Student: The target is a bacterial carrier domain-containing protein: MQNAETANSELFKDVVQLIVEAVNLRGVDASTLTPETSLREGGLELDSIDILEIVVTIEHRYGVKIANAEDGKKHFRNLGSIAEFVRQHRVQP

The starting nanobody, numbered sequentially along its chain, is: QVQLVESGGGSVQAGGSLRLSCAASGSDLEDLQVGWFRQAPGKEREGVAALIEWADTQYYADSVKGRFTVSLDNAKNTVYLQMNSLKPEDTALYYCAASEDYSAGLLSVSRYDYWGQGTQVTVSA

Modelled complex:
């Protein structure tokens, strides 16, 4: 339980750092970002090209694959949904 | 496994409009990265527009931005290219293409695995 929560917290921070770098979020303090932070309106307010860059970066970094539109919509809504997707599907040793 | 069939090409005067269609079978276009490409005589095939429906991604070459619009009809599994304010320079064979992998190289020919046979667009001065 605690080890799983610690591992999930570390994964979330890794995912957030990767996203901040991938779309060059200047002036954003990563410590203010939460699992509920939206990629779009009301959150990071990224455009669709930025979101695509995040998708490609996440797929390459963690060896995951968005197989269809339903999965894309479900997993790429907020920072937490991305981290949970990675947690469940990554092909790490 | 994905089959693509373009239609809607033809001849128009400069300033006119055409709507190209690309009907797909074998996979749903909403799940794919979709692109429109063109090849003018003596030139390399170049990307014109791209779409990833679920990500609201619509991307255009600078030469067509503001004149062309890409869209998808999920019910018909068909992607469209609406071409307005056509110029003689738009004369080309137009291809529909698709990929099962997403890529930031939205207009790169090498990123697309499935191709239609093309439909001719001719714009008279």
């Amino acid at each position: 339980m605690q080890n799983a929560e610690t591992a999930n917290s570390e994964l979330f921070k890794d995912v957030v750092q990767l996203i901040v770098e991938a779309v060059n979020l200047r002036g954003v303090d990563a410590s203010t970002l939460t699992p509920e932070t939206s990629l779009r309106e009301g959150g990071l307010e990224l455009d669709s090209i930025d979101i695509l860059e995040i998708v490609v970066t996440i797929e390459h970094r963690y060896g995951v694959k968005i197989a269809n539109a339903e999965d894309g919509k479900k997993h790429f809504r907020n920072l937490g949904s991305i981290a949970e997707f990675v947690r469940q599907h990554r092909v790490q040793p | 496994q994905v089959q693509l069939v373009e239609s809607g090409g033809g001849s128009v005067q400069a300033g006119g409009s055409l709507r190209l269609s690309c009907a797909a079978s074998g996979s749903d276009l909403e799940d794919l990265q979709v692109g429109w490409f063109r090849q003018a005589p003596g030139k390399e095939r170049e990307g014109v527009a791209a779409l990833i429906e679920w990500a609201d991604t619509q991307y255009y070459a600078d030469s067509v931005k503001g004149r062309f619009t890409v869209s998808l009809d999920n019910a018909k599994n068909t992607v469209y290219l609406q071409m307005n304010s056509l110029k003689p320079e738009d004369t080309a064979l137009y291809y529909c293409a698709a990929s099962e992998d997403y890529s930031a190289g939205l207009l790169s020919v090498s990123r697309y695995d499935y191709w239609g046979q093309g439909t001719q667009v001719t714009v008279s001065a």

Tutor: All structures and outcomes here are computed rather than measured.

Student: How do D56E and T57I affect the binder's recognition of the target?

Tutor: Predicted recognition improves, and both mutations are carried forward. In CDR2, E56 keeps the backbone hydrogen bond to target S48 and adds a salt bridge with target R40, plausibly through its longer reach. T57 only grazed the target, whereas I57 packs against its S48 and L52. Binder A55 also gains a backbone hydrogen bond to S48. Either mutation could be responsible.

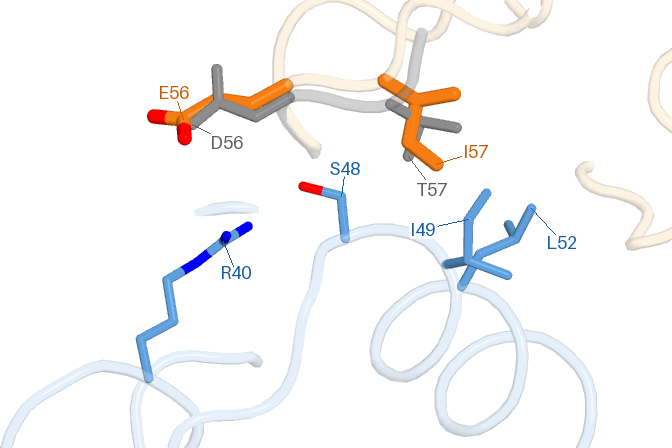
D56E and T57I near target R40, S48, I49 and L52, with old side chains gray, new ones orange and target residues blue. These views use one predicted model apiece and draw its polar contacts as dashes; the description keeps to bonds found in a majority of the models.

Student: Are D101N and Y102F an upgrade over the best design so far?

Tutor: No, they're a predicted downgrade. In CDR3, neutral N101 makes a hydrogen bond to target K65 where D101 made a salt bridge. F102 still lies against target I66 but lacks tyrosine's hydroxyl. The lost charge may matter, though the two effects can't be separated.

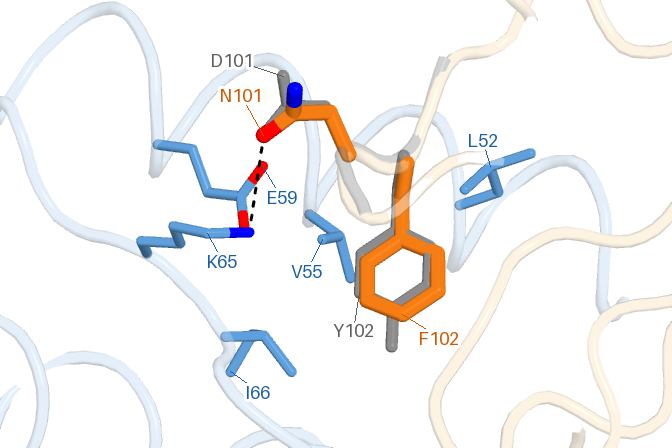
D101N and Y102F beside target E59, K65 and I66.

Student: Does the W54L variant still hold onto the target as well as before?

Tutor: No, it's predicted to hold on less well. The CDR2 tryptophan spans target V55, I66, A69, G72 and K73, while leucine misses V55 and K73. Binder E53 gains a salt bridge with K73, but that apparently can't replace the broad ring.

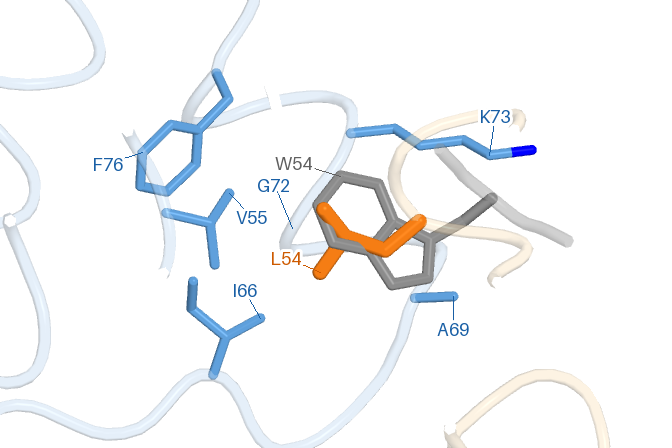
W54L among target V55, I66, A69, G72 and K73.

Student: What do E30L, A55S and Y102F do to recognition?

Tutor: Predicted recognition suffers badly. L30 in CDR1 touches target A69 as glutamate did, and F102 stays on target I66. S55 keeps the backbone hydrogen bond to target S48 but loses the one to R40. These modest changes don't readily explain so large a drop.

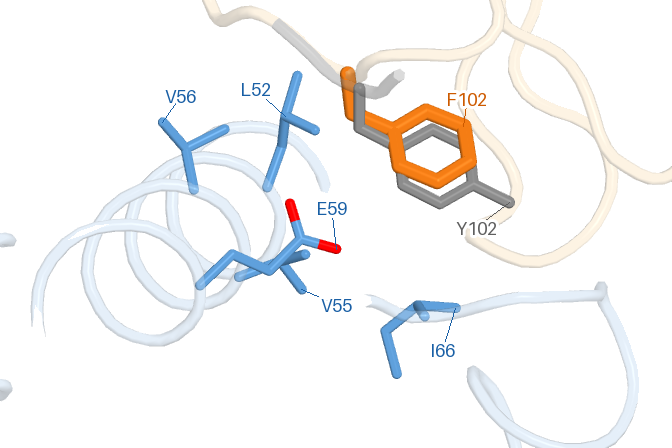
Y102F near target V55, E59 and I66.

Student: Is I57R an upgrade?

Tutor: No, it's a large predicted downgrade, with no reliable binding arrangement. Isoleucine sat against target S48 and L52. A long, charged arginine probably fits poorly on that largely greasy patch, despite the acidic residues nearby.

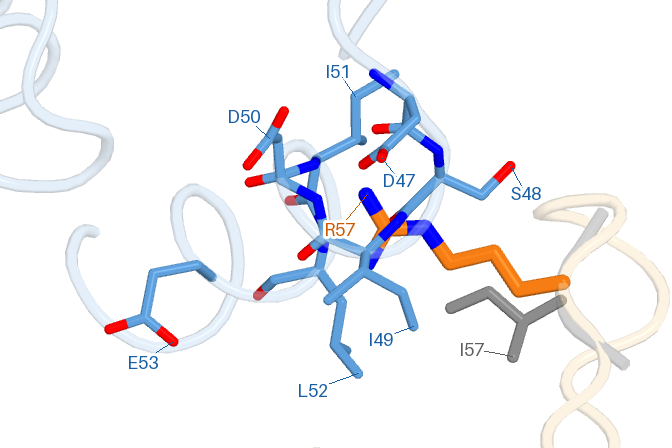
I57R laid onto the earlier design's pose, near target D47, S48, I49 and L52.

Student: With D31T, I57L and Y102D, does the binder hold on as well?

Tutor: No, its predicted hold is far weaker, and its placement is uncertain. D31 packed against target N68 and hydrogen-bonded to the A69 backbone, I57 met target S48 and L52, and Y102 covered target I66. Putting a charge beside I66 looks costly, but any of the three could contribute.

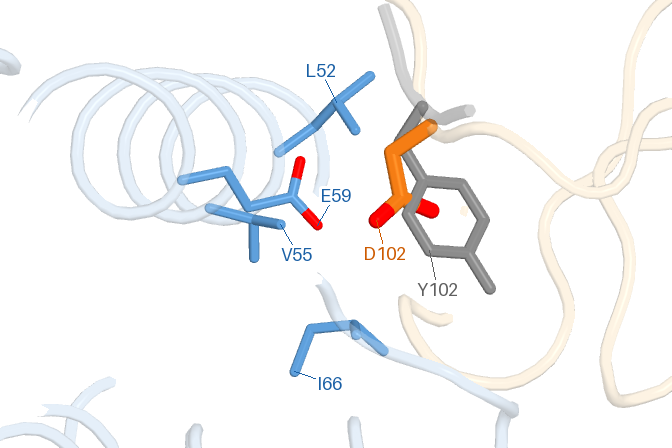
Y102D near target V55, E59 and I66.

Student: Could you help me understand the effect of A104L on recognition?

Tutor: Predicted recognition improves, so L104 joins the best design so far. This CDR3 alanine scarcely reached the helix carrying target L52, E53 and V56. Leucine packs against L52 and E53, probably burying greasy surface that a methyl group left open.

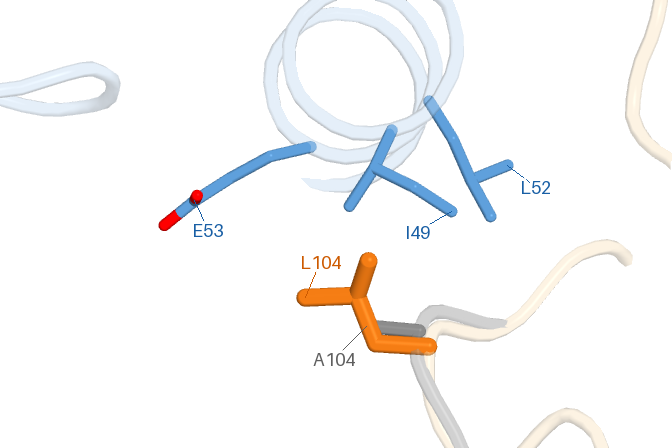
A104L beside target I49, L52 and E53.

Student: Do E56Y, I57S and Y102N make an upgrade?

Tutor: No, a large predicted downgrade. Y56 rests against target R40 without the salt bridge. Small, polar S57 hydrogen-bonds to the target's S48 backbone but gives up I49 and L52. N102 leaves target I66 for V55 and a hydrogen bond to E59. The new polar contacts seem poor compensation, especially as binder A55 and E100 each lose a backbone hydrogen bond.

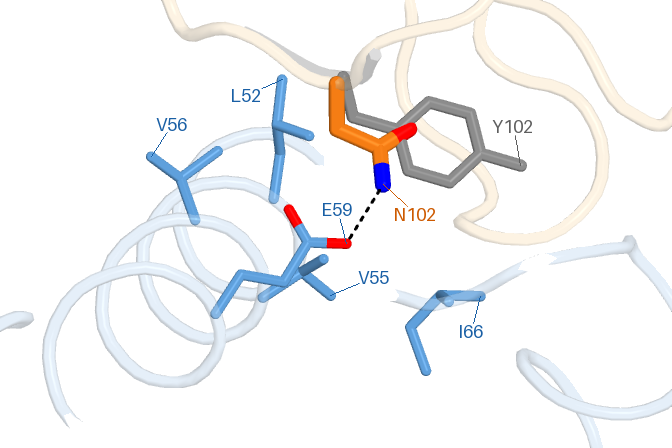
Y102N among target V55, E59 and I66.

Student: Does the S108G variant keep its hold?

Tutor: Yes, about as well in the prediction, and S108 stays. Neither serine nor glycine at this CDR3 position makes lasting contact with the target, so there is little to gain or lose.

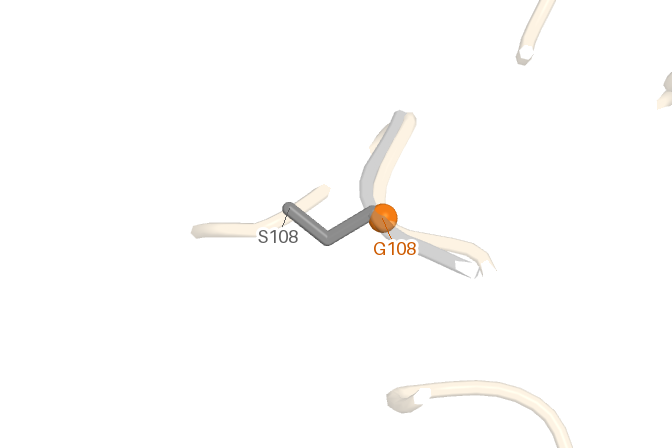
S108G, with no target residue close enough to draw.

Student: How does recognition respond to E30K, A55L and L106Y?

Tutor: Predicted recognition looks essentially the same, so none is kept. L55 adds packing against target I51 and L52, and Y106 in CDR3 meets L52 as leucine did. However, K30 drifts from target A69, position 55 loses its hydrogen bond to target R40, and binder E56 loses both its salt bridge and its hydrogen bond. Gains and losses may cancel.

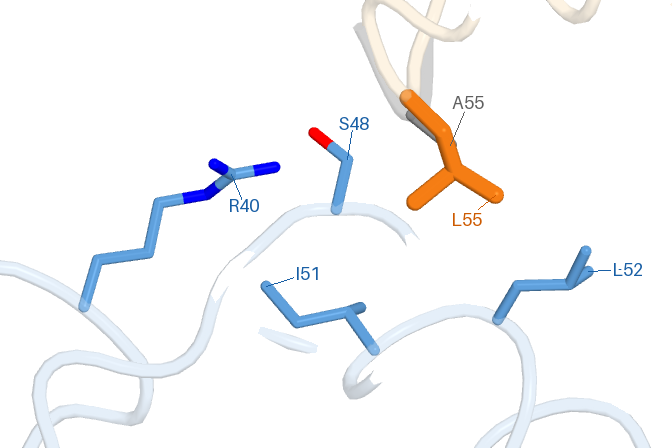
A55L near target R40, S48, I51 and L52.

Student: Is E100R an upgrade over the best design so far?

Tutor: No, it's a predicted sideways move and isn't adopted here. This CDR3 position hydrogen-bonds to target K65 through its backbone, which arginine does equally well. That probably explains why reversing the charge matters so little.

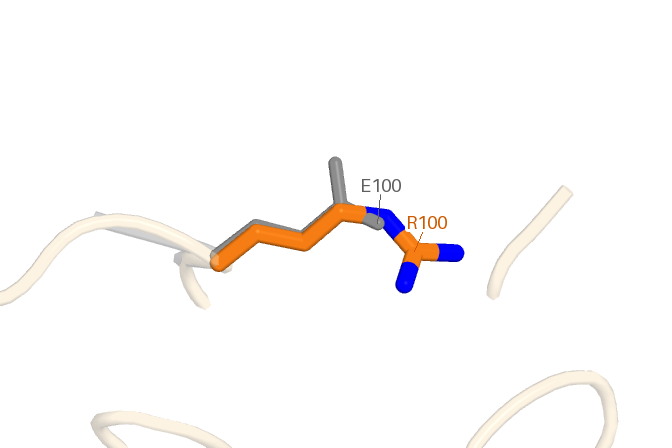
E100R, with no target residue close enough to draw.

Student: Does the binder hold on as well with I52P, L104R and L106H?

Tutor: No, the predicted hold is far weaker, with no trustworthy model of the complex. All three original side chains packed against target L52. Arginine and histidine make its surroundings more polar, and proline may distort CDR2, so there are several possible causes.

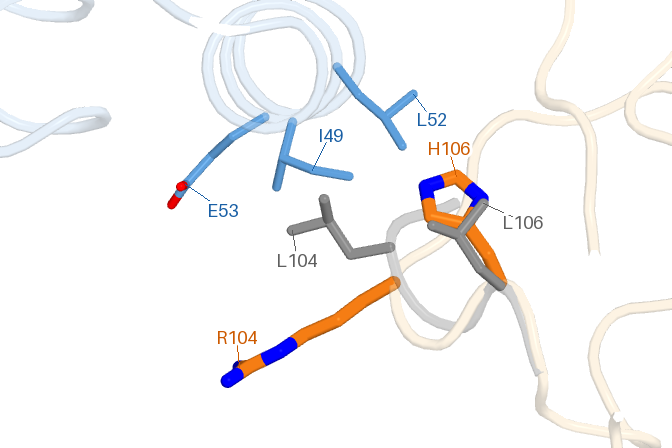
L104R and L106H laid onto the earlier design's pose, near target I49, L52 and E53.

Student: What happens to recognition with W54L and A55L?

Tutor: Predicted recognition suffers greatly. L54 touches only target A67, abandoning the tryptophan's patch, while L55 meets target V55 and loses the hydrogen bond to S48. Binder E30 and D31 also lose their contacts around target N68 and A69. This suggests the binder shifts without its large ring.

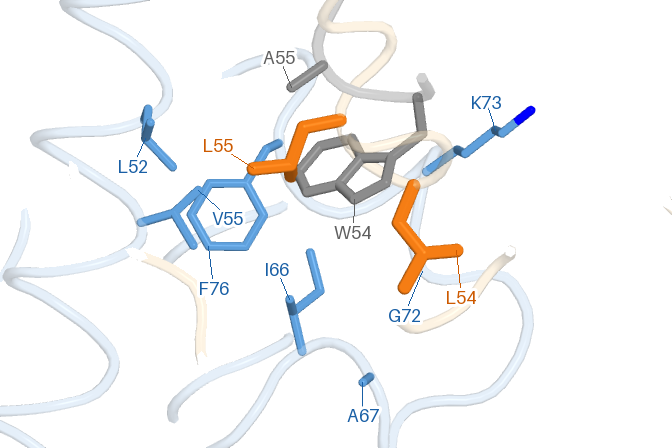
W54L and A55L near target V55, A67, G72 and K73.

Student: Would R111E be an upgrade?

Tutor: No, another predicted sideways move, so R111 remains. Neither residue at this CDR3 position touches the target consistently, and the charge seems unimportant there.

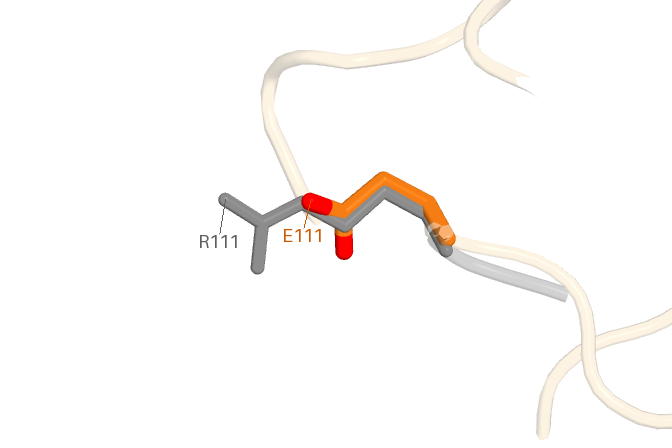
R111E, with no target residue close enough to draw.

Student: Does a variant with W54Y, I57L and L104I hold on as before?

Tutor: No, it's predicted to hold far less well, and no dependable pose emerges. The swaps look conservative, but tyrosine is smaller than the tryptophan covering target V55, A69, G72 and K73, and the other two alter the branching against target L52. Shape may matter as much as greasiness, though no single culprit is isolated.

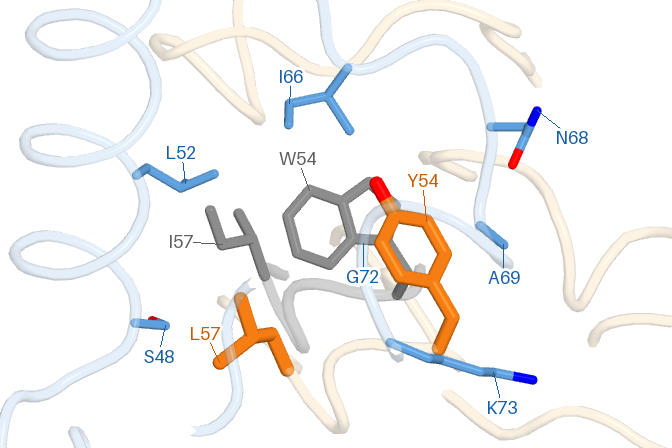
W54Y and I57L near target S48, L52, A69 and K73.

Student: And the effect of D31Y and W54M on recognition?

Tutor: Predicted recognition suffers severely, leaving the binder without a convincing placement. Both original residues contacted target A69. Bulky tyrosine may not reproduce aspartate's hydrogen bond to that backbone, and flexible methionine lacks tryptophan's flat face.

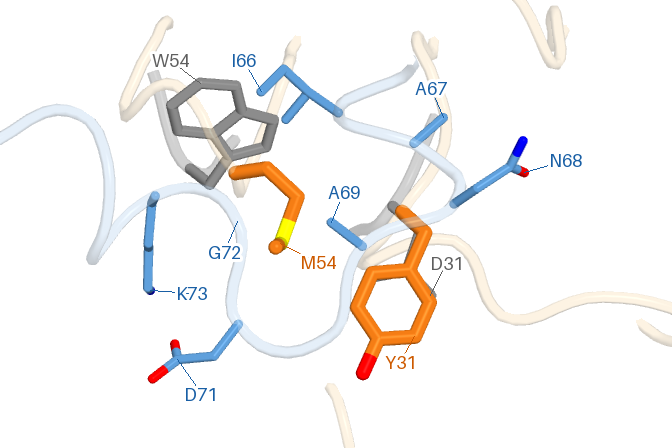
D31Y and W54M around target N68, A69, G72 and K73.

Student: Are Y59W, D101S and L106E an upgrade?

Tutor: No, they're a large predicted downgrade. W59 in CDR2 gains packing against target I49, but S101 gives up the salt bridge with target K65, and E106 no longer contacts target L52. Binder E56 loses its salt bridge too. A charge probably suits the L52 patch poorly.

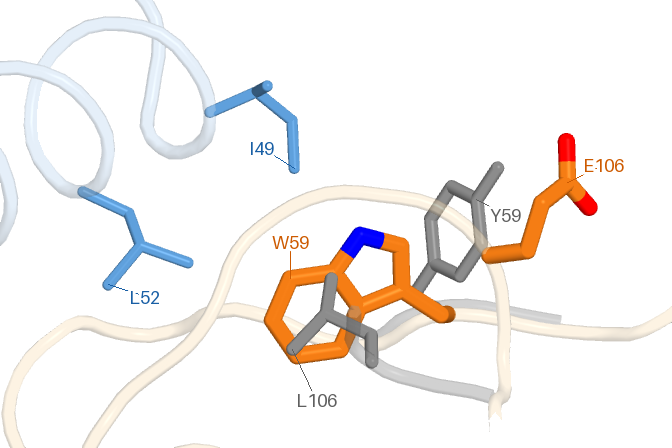
Y59W and L106E near target I49 and L52.

Student: With I57L, D101S and L106F, is the hold as good?

Tutor: Yes, it's predicted to be about equal, so the best design so far stands. L57 keeps isoleucine's contacts with target S48, I49 and L52, and F106 reaches I49 as well as L52. S101 again loses the salt bridge with target K65, so that bridge seems dispensable here, perhaps offset by the extra packing.

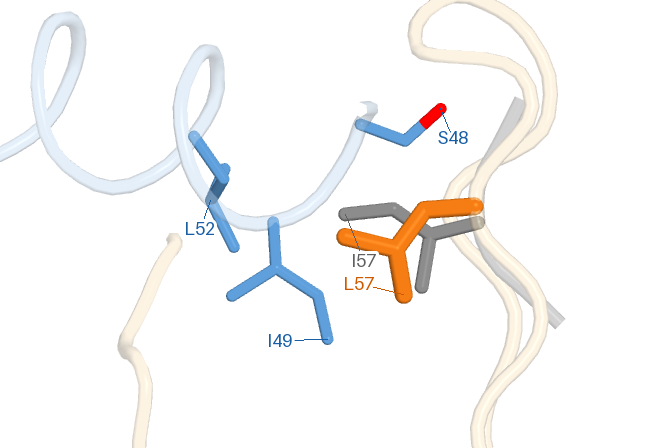
I57L against target S48, I49 and L52.

Student: How do A55L, I57L and E100R affect recognition?

Tutor: Predicted recognition improves, and all three are kept. L55 adds packing against target I51 and L52, this time retaining the backbone hydrogen bonds to both R40 and S48. L57 and R100 preserve their predecessors' contacts, and binder W54 now reaches target F76. The added packing is a plausible cause, but A55L is never tested alone.

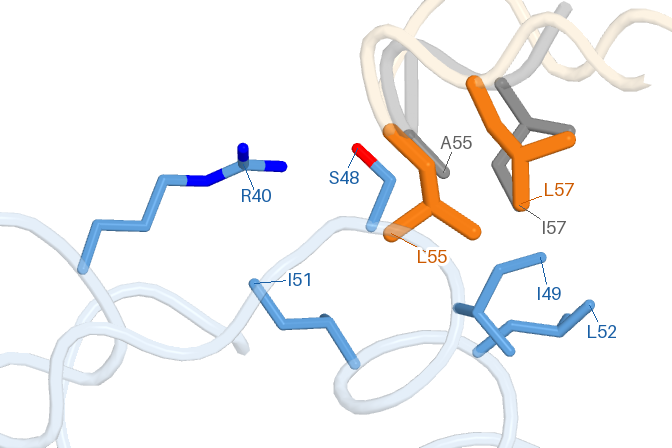
A55L and I57L beside target R40, S48, I49, I51 and L52.

Student: Which design comes out best overall?

Tutor: That one, carrying A55L, D56E, I57L in place of the original T57, E100R and A104L. It has a confidently modelled interface and is predicted to bind far better than the start: QVQLVESGGGSVQAGGSLRLSCAASGSDLEDLQVGWFRQAPGKEREGVAALIEWLELQYYADSVKGRFTVSLDNAKNTVYLQMNSLKPEDTALYYCAASRDYSLGLLSVSRYDYWGQGTQVTVSA

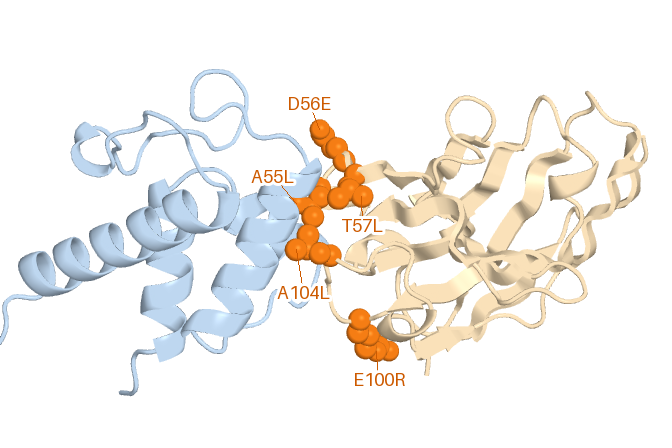
The final complex, with the target pale blue, the binder pale orange and side chains that differ from the start as orange spheres.

Student: So what does this target want from a binder?

Tutor: The predictions favor aliphatic side chains around target L52 and its neighbors I49 and I51, supplied by binder I52, L55, L57, L104 and L106. Aromatic residues at 106 seem tolerated in combination. They also favor tryptophan at 54, spread across target V55, A69, G72, K73 and F76, since every design replacing it fares worse.

Around that core, the favored designs keep binder E56 paired with target R40, backbone hydrogen bonds from 55 and 56, D31 at the target's A69 backbone and Y102 on target I66. Binder D101 pairs with target K65, though that seems more negotiable, and the swaps tried at 100, 108 and 111 matter little alone.

The predictions argue against shrinking W54 or putting arginine at 57. Less certainly, because those mutations come in groups, they discourage charges at 104 or 106 and small polar residues at 102.